# Editing a minibinder against 3-methyl-2-oxobutanoate hydroxymethyltransferase

The starting design was a 65-residue minibinder that rested its third and fourth helices, and the loop between them, against a gammaproteobacterial 3-methyl-2-oxobutanoate hydroxymethyltransferase. All structures and outcomes here were computed, not measured.

Target sequence: MNDRVNEILEKRKKFPNNPGMKINLYYDYEYISLASSLRKNSIENIESVMVGDSYFMTHMGLPSTRLNKELTNEAINILPSLIKEVRVAIDSNEIENVSPPLLMADIPDGISSSELLKIVNEYLKNGADIIKIEAETISDLWPLKEIDISPKYWAVHIGYTPQKNDNRVYGGSVEEIKELENVLDVAANLGARFVILERLTEIANSVLTEIAVKKNVVPYSIFSGRAFLGGQSLNIWDAVVKAEKESIFFPPTATIDRSDVKDKYNNLLIEDCITKLIGLCKANVFPPSPRNPVSVDEFLSIIKEYSL

Starting binder sequence: DIEEIIEELKEAEFKTVEELMDFIKEKFPDPKTVFIVQILPRNIEADDDKELIPAIMKALRELSK

Here is the predicted structure of the unmutated complex.
Amino acid sequence: MNDRVNEILEKRKKFPNNPGMKINLYYDYEYISLASSLRKNSIENIESVMVGDSYFMTHMGLPSTRLNKELTNEAINILPSLIKEVRVAIDSNEIENVSPPLLMADIPDGISSSELLKIVNEYLKNGADIIKIEAETISDLWPLKEIDISPKYWAVHIGYTPQKNDNRVYGGSVEEIKELENVLDVAANLGARFVILERLTEIANSVLTEIAVKKNVVPYSIFSGRAFLGGQSLNIWDAVVKAEKESIFFPPTATIDRSDVKDKYNNLLIEDCITKLIGLCKANVFPPSPRNPVSVDEFLSIIKEYSL
Amino acid sequence: DIEEIIEELKEAEFKTVEELMDFIKEKFPDPKTVFIVQILPRNIEADDDKELIPAIMKALRELSK
């Protein structure tokens, strides 16, 4: 049985101008719309889809995925069924000669260590291939060391972690990049095969992407720009379904003009939204890092340190 | 060959960063270098293109080593 991480990385190395994509979606009908777009446009570079607690930002208008106990209990109750429904949609909508995307499931905020084993097991039963955790520090990697269940893959979310809800851009110095590198190194050594890099400076994104690939870890970037051999994590909800509130996490997108994808009754045409978003990504139009430039001297120090 | 491209860059007079980036995207053979160079303007603190262009040129020489 072939390792999907190795296949993904080899394809990226063979076609470095063709970005890999991870699509955040939540309902089976959103996946069906994605699959229809992929068939119509012969798209083969959707590597994974994710169901996770960003559901609360996209569908409930919260500013972050930081949850109180009541919302954590709601996440525990709803996410397994969403995962199962998306798994069924993936399996029922396979495209001939195209590997189906892997299904990533996100651990919701506020889960105790005593509950985590049960939740991971539930996600795997419902068809998740990849289990994602957030890690600000090495100590946050404890699930990879301590859980006696082996998902096919672990994913680690580094940099800005949506559950923290801060407004920071990461990797503005050699020292900050070394901190991120250390978390990634330890995660990879503990067996992580996927990493999400969020709100990094674009030079840090390039550095961490190269490190991940060398360690046989698939990188996805979000709000960090394009990196060589990188991928993109795309949250298409704000692009395909109008949010009730403006959010700093989901800014008005430069990726599509929503007026182009509405019918004569001003309703969003979800499949057309997905098609335009994916098309922009294929044309190398990615969500950039929030602007946080560094001095010339620091930039040159980063280049020298990492032999870019 | 990279040194030849860098010498060509020194002889050209670019008025904007956009002109410089278009030239680099067209001339550089290595896709890794092209991806890194595309991010230089967003990662360097500068007041205008007059300040930014020399900084980008300096970074390109470091990348060529």

At one end of binder helix 3, P31, K32 and F35 gathered around target F228, and K32 formed a salt bridge with target E210. At the other end, binder R42 paired with target E202, while N43 and the loop residue E45 hydrogen-bonded to target V294, backbone to backbone. Binder L40, I44 and helix 4 covered a hydrophobic stretch of the target made of V296, F299, L300, I303 and L308.

## Candidate 1: L40->E and E45->V

Binder L40, which lay against target F299, became glutamate. Binder E45, which touched target P293 and bonded to the V294 backbone, became valine.

Versus the running best, still the starting design, the pair was predicted to bind far worse and was dropped. No reliable bound arrangement emerged. Placing a carboxylate against an aromatic ring was a plausible cause, since burying a charge is costly, but the loop edit may also have contributed.

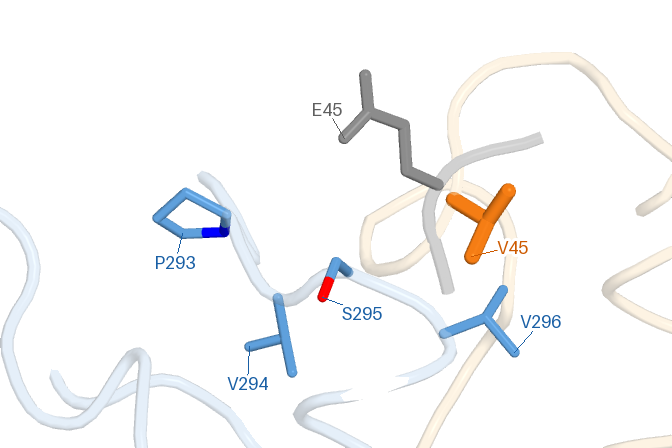
Binder edit E45->V beside target P293, V294, S295 and V296, with the old side chain gray, the new one orange and target residues blue. Each close-up shows one of several predicted models, with close polar atoms joined by dashes; only those that persist from model to model count as bonds in the text.

## Candidate 2: I36->G and R42->K

Binder I36, which only grazed target L308, became glycine, and binder R42 became lysine. Besides its salt bridge to target E202, the arginine had touched target P288 and hydrogen-bonded to the S289 backbone.

This variant, set against the running best, was a much weaker binder in the prediction and was not kept. Its placement on the target was uncertain. Glycine may have destabilized helix 3, and lysine, though still positive, lacks arginine's broad hydrogen-bonding group.

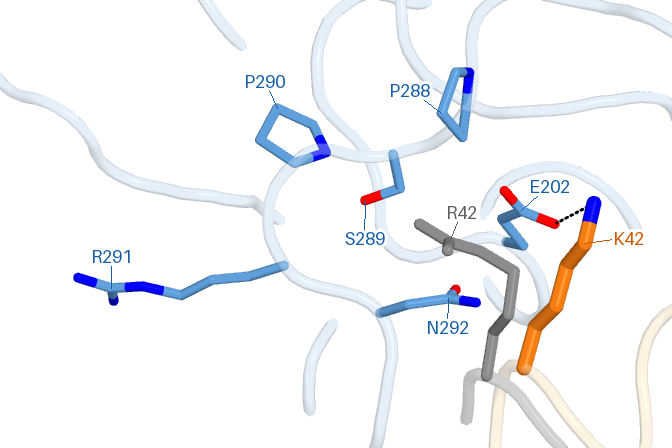
Binder edit R42->K with target E202 and P288 through N292.

## Candidate 3: P31->K and N43->D

Binder P31, resting on target F228, became lysine. Binder N43 became aspartate; it had packed against target I203 and F299 and bonded to the backbones of I203 and V294.

Bearing these substitutions, the binder was predicted to bind the target far more strongly, and it became the running best. K31 stayed on target F228, while D43 kept the V294 backbone bond and now lay against target E202. Elsewhere, binder I36 gained contact with target F299, R42 lost target P288 and S289, and E62 lost target L300. These shifts suggested a reseating of the binder, but did not clearly explain the gain or show which edit produced it.

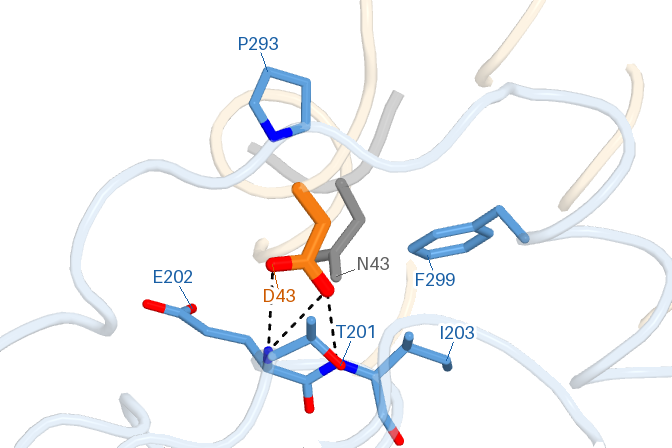
Binder edit N43->D among target T201, E202, I203, P293 and F299.

## Candidate 4: R42->Q and A59->E

Binder R42, still paired with target E202, became glutamine. Binder A59, in light contact with target L300 and I303, became glutamate.

Together the edits were expected to lower affinity for the target sharply, and neither was retained. The complex could not be modelled with confidence. Glutamine cannot form the salt bridge, and glutamate would bring a charge toward hydrophobic side chains, so either could have been responsible.

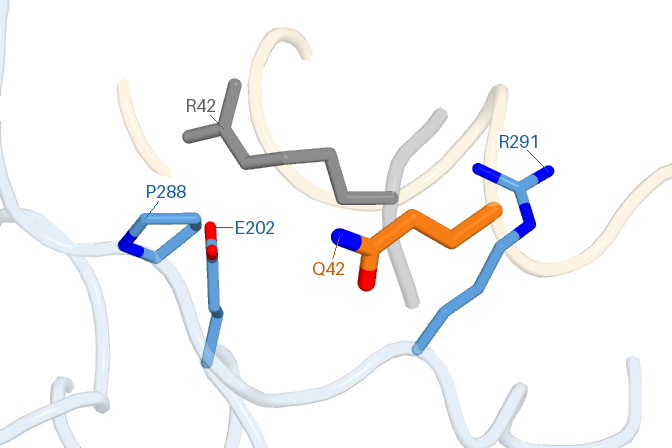
Binder edit R42->Q near target E202, P288 and R291.

## Candidate 5: A55->L and L63->N

In binder helix 4, A55, which sat against target V296, became leucine. L63, which leaned on target I303 and L308, became asparagine.

Versus the running best, this candidate was modelled as binding far worse and was set aside. It yielded no trustworthy contacts. Leucine may have been too large for the space beside target V296, while the polar asparagine probably made a poor partner for two aliphatic side chains.

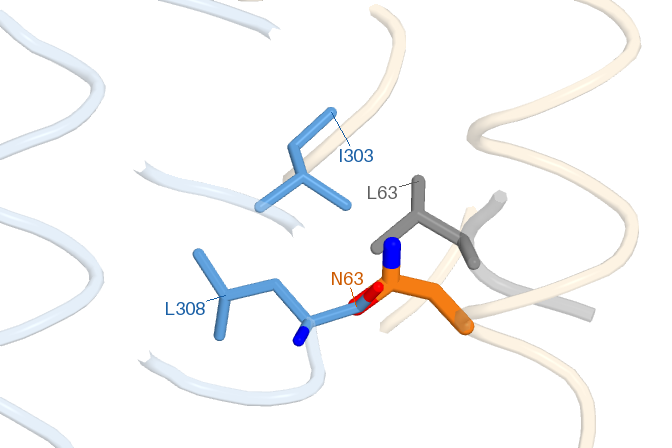
Binder edit L63->N with target I303 and L308.

## Candidate 6: E45->Y and E62->D

Binder E45, lying against target P293, became tyrosine. Binder E62, which reached target I303 and K304, became aspartate.

The variant, set against the running best, was a weaker predicted binder and was not carried forward. Y45 made a backbone hydrogen bond with target V294 but did not pack against P293, and D62 only brushed target I303 and K304. Aspartate's shorter reach and the lost proline contact were both plausible costs.

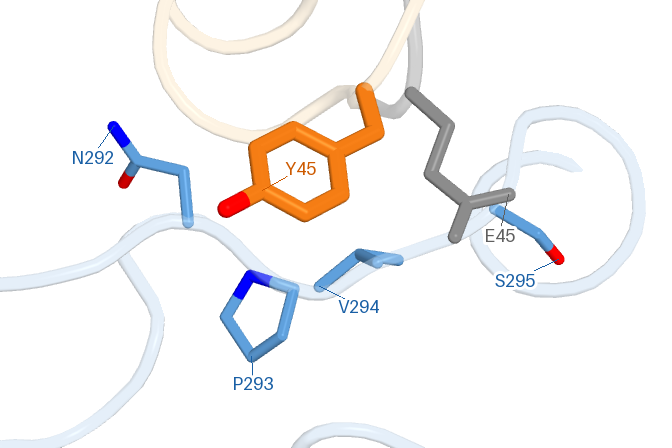
Binder edit E45->Y alongside target N292, P293, V294 and S295.

## Candidate 7: I36->M and D43->E

Binder I36, by now packed against target F299 and L308, became methionine. Binder D43, touching target E202 and bonded to the V294 backbone, became glutamate.

Bearing both substitutions, the binder was computed to bind the target much less strongly, so the running best stood. With no dependable placement, the cause remained unclear. A longer, more flexible methionine might have fitted poorly where the branched isoleucine sat, but its effect could not be separated from that of the glutamate.

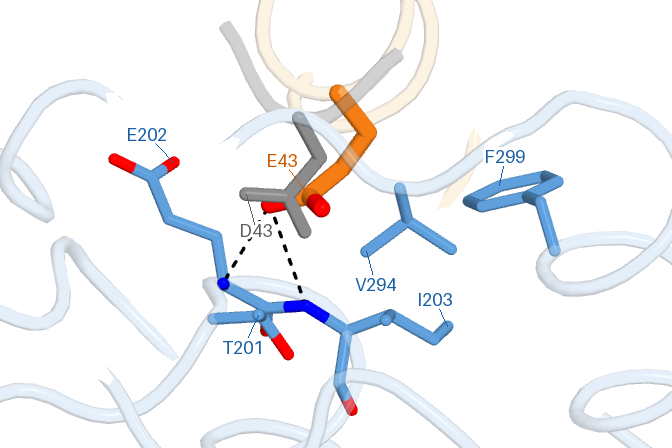
Binder edit D43->E among target T201, E202, I203, V294 and F299.

## Candidate 8: F35->I and A59->W

Binder F35, spread across target R226, A227 and F228, became isoleucine. Binder A59, just within reach of target L300 and I303, became tryptophan.

These edits were expected to lower affinity for the target greatly and were discarded. The prediction did not settle on a binding mode. Isoleucine probably could not replace a flat ring against the target loop, and tryptophan may have pushed helix 4 away.

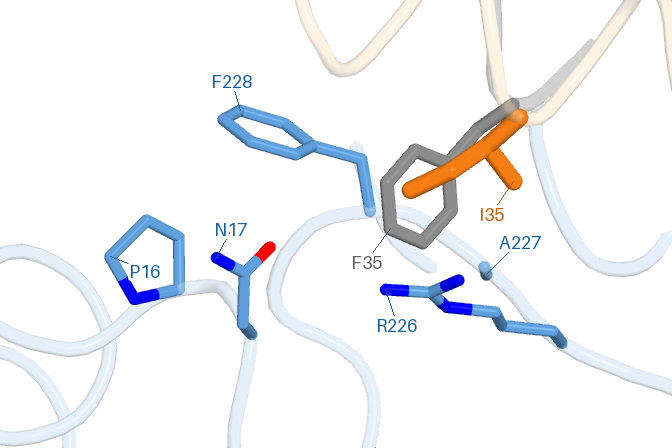
Binder edit F35->I with target P16, N17, R226, A227 and F228.

## Candidate 9: D43->E and I44->V

Binder D43, beside target E202 and bonded to the V294 backbone, again became glutamate. Its neighbour I44, resting on target V296 and F299, became valine.

Versus the running best, the pair was predicted to bind better, and both edits joined K31 in the new running best. E43 kept the earlier contacts and added packing against target T201 and hydrogen bonds to the E202 and I203 backbone. V44 still met target V296 and F299.

The longer side chain probably brought its carboxylate within reach of backbone NH groups. Since D43->E had also appeared in candidate 7, either I36->M had been harmful there or the glutamate needed the smaller valine beside it.

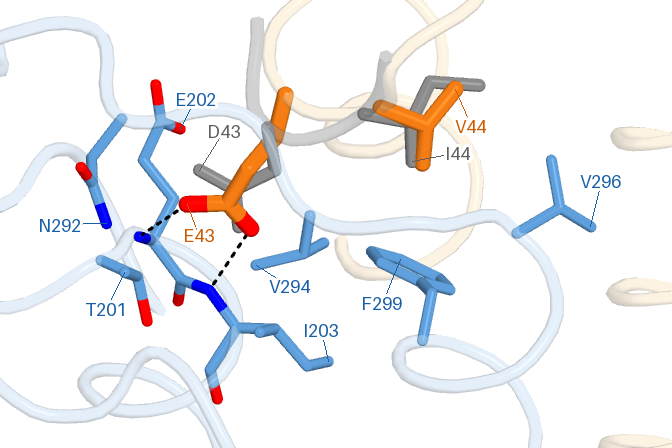
Binder edits D43->E and I44->V with target T201, E202, I203, N292, V294, V296 and F299.

## Candidate 10: L20->A and K58->R

Binder L20, in helix 2 and without lasting target contact, became alanine. Binder K58, lying on target L300, became arginine.

This variant, set against the running best, was a roughly equivalent binder in the prediction and was not adopted. A20 likewise made no steady contact, while R58 kept target L300 and added a salt bridge to target D297. That bridge may have been worth little, as is common for ion pairs exposed to water, or the loss of leucine may have offset it.

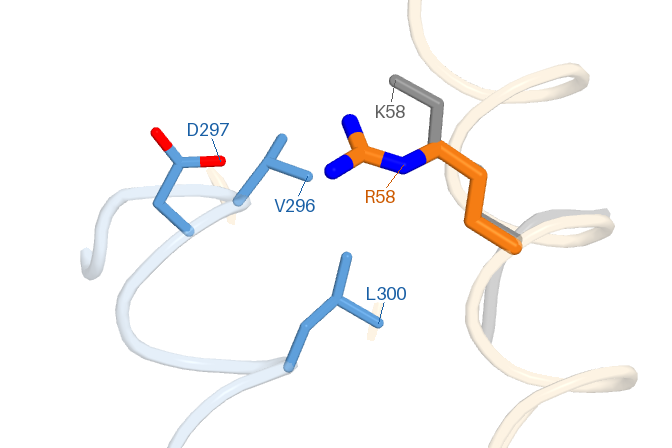
Binder edit K58->R near target V296, D297 and L300.

## Candidate 11: V44->T and L63->M

Binder V44, against target V296 and F299, became threonine. Binder L63, against target I303 and L308, became methionine.

Bearing these substitutions, the binder was predicted to bind the target with about the same strength, and the running best was unchanged. T44 preserved the packing and gained a backbone hydrogen bond with target R291. M63 held target L308 but lost I303. Threonine's valine-like shape probably let it fit, although a gain and a loss could have cancelled.

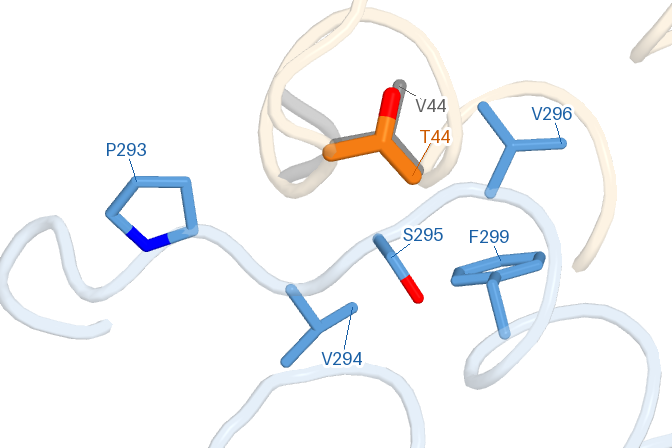
Binder edit V44->T beside target P293 through V296 and F299.

## Candidate 12: K32->M and I39->H

Binder K32, which paired with target E210 and lay along F228, became methionine. Binder I39, which touched target E202 and F299, became histidine.

The edits were expected to lower affinity for the target substantially and were left behind. No credible docking remained to inspect. Methionine removed the charge needed for the salt bridge, and histidine's polar ring may have been ill suited to the space next to target F299.

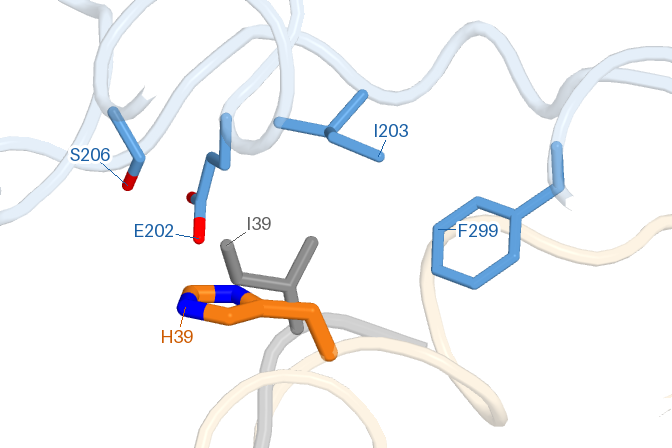
Binder edit I39->H among target E202, I203, S206 and F299.

## Candidate 13: E43->D and A55->S

Binder E43, which touched target T201 and E202 and bonded to the E202, I203 and V294 backbone, returned to aspartate. Binder A55, on target V296, became serine.

Versus the running best, this candidate was computed to bind worse and was not kept. D43 preserved those hydrogen bonds and added packing against target V294 and F299, but its charge lay close to that of target E202. S55 still touched target V296, and binder F35 lost target A227.

Reach alone therefore could not explain a preference for glutamate, which may instead have made the same bonds with less repulsion. Serine's hydroxyl beside a hydrophobic valine could also have carried a cost.

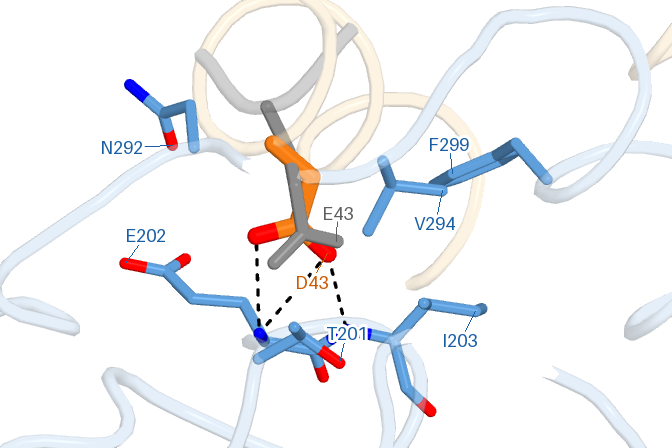
Binder edit E43->D with target T201, E202, I203, N292, V294 and F299.

## Candidate 14: K32->Y and V44->L

Binder K32, the partner of target E210 and F228, became tyrosine. Binder V44, seated on target V296 and F299, became leucine.

The variant, set against the running best, was a far weaker predicted binder and was dropped. Its position on the target could not be assigned reliably. As in candidate 12, losing the salt bridge was a likely factor. Leucine also lacks the branching next to the backbone shared by isoleucine, valine and threonine, which had all been accommodated at binder position 44.

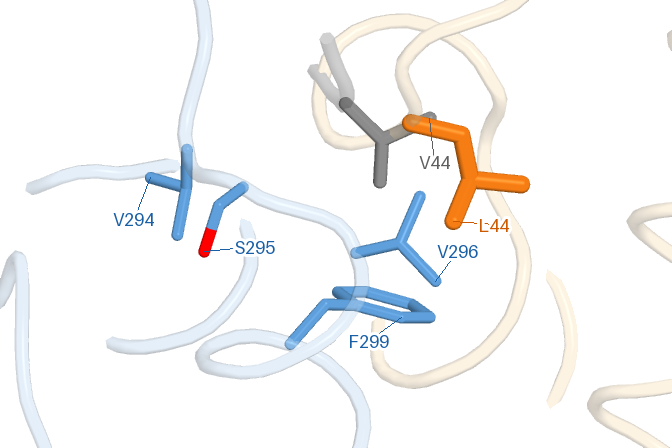
Binder edit V44->L beside target V294, S295, V296 and F299.

## The overall best design

Candidate 9 was the overall best, carrying P31->K, N43->E (by way of aspartate) and I44->V. It was predicted to bind far better than the starting design, and its interface was modelled with confidence.

Final binder sequence: DIEEIIEELKEAEFKTVEELMDFIKEKFPDKKTVFIVQILPREVEADDDKELIPAIMKALRELSK

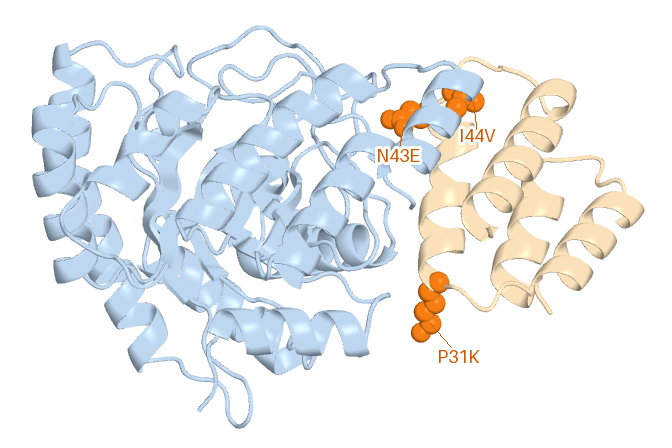
The whole final complex, with the target pale blue, the binder pale orange and side chains that differ from the start as orange spheres.

## What the predictions favored

Because edits came in pairs, the preferences at single positions remained inferences. On binder helix 3, the predictions favored lysine at 32 and arginine at 42, facing target E210 and E202, and an aromatic ring at 35 against target R226 through F228, with K31 alongside. Position 43 did best as glutamate, paired with V44, bonding to the target backbone at E202 and I203 while the binder's main chain held target V294.

Over the target's hydrophobic stretch, they favored aliphatic side chains at binder positions 36, 39 and 40, a compact beta-branched residue at 44, and leucine or methionine at 63. Helix 4 fared best with alanine at 55 and 59 and long side chains at 58 and 62.

The predictions disfavored designs that removed the positive charge at binder position 32 or 42, put glycine into helix 3, added bulk at 55 or 59, or placed charged or strongly polar groups at 39, 40, 59 or 63, facing the target's hydrophobic surface.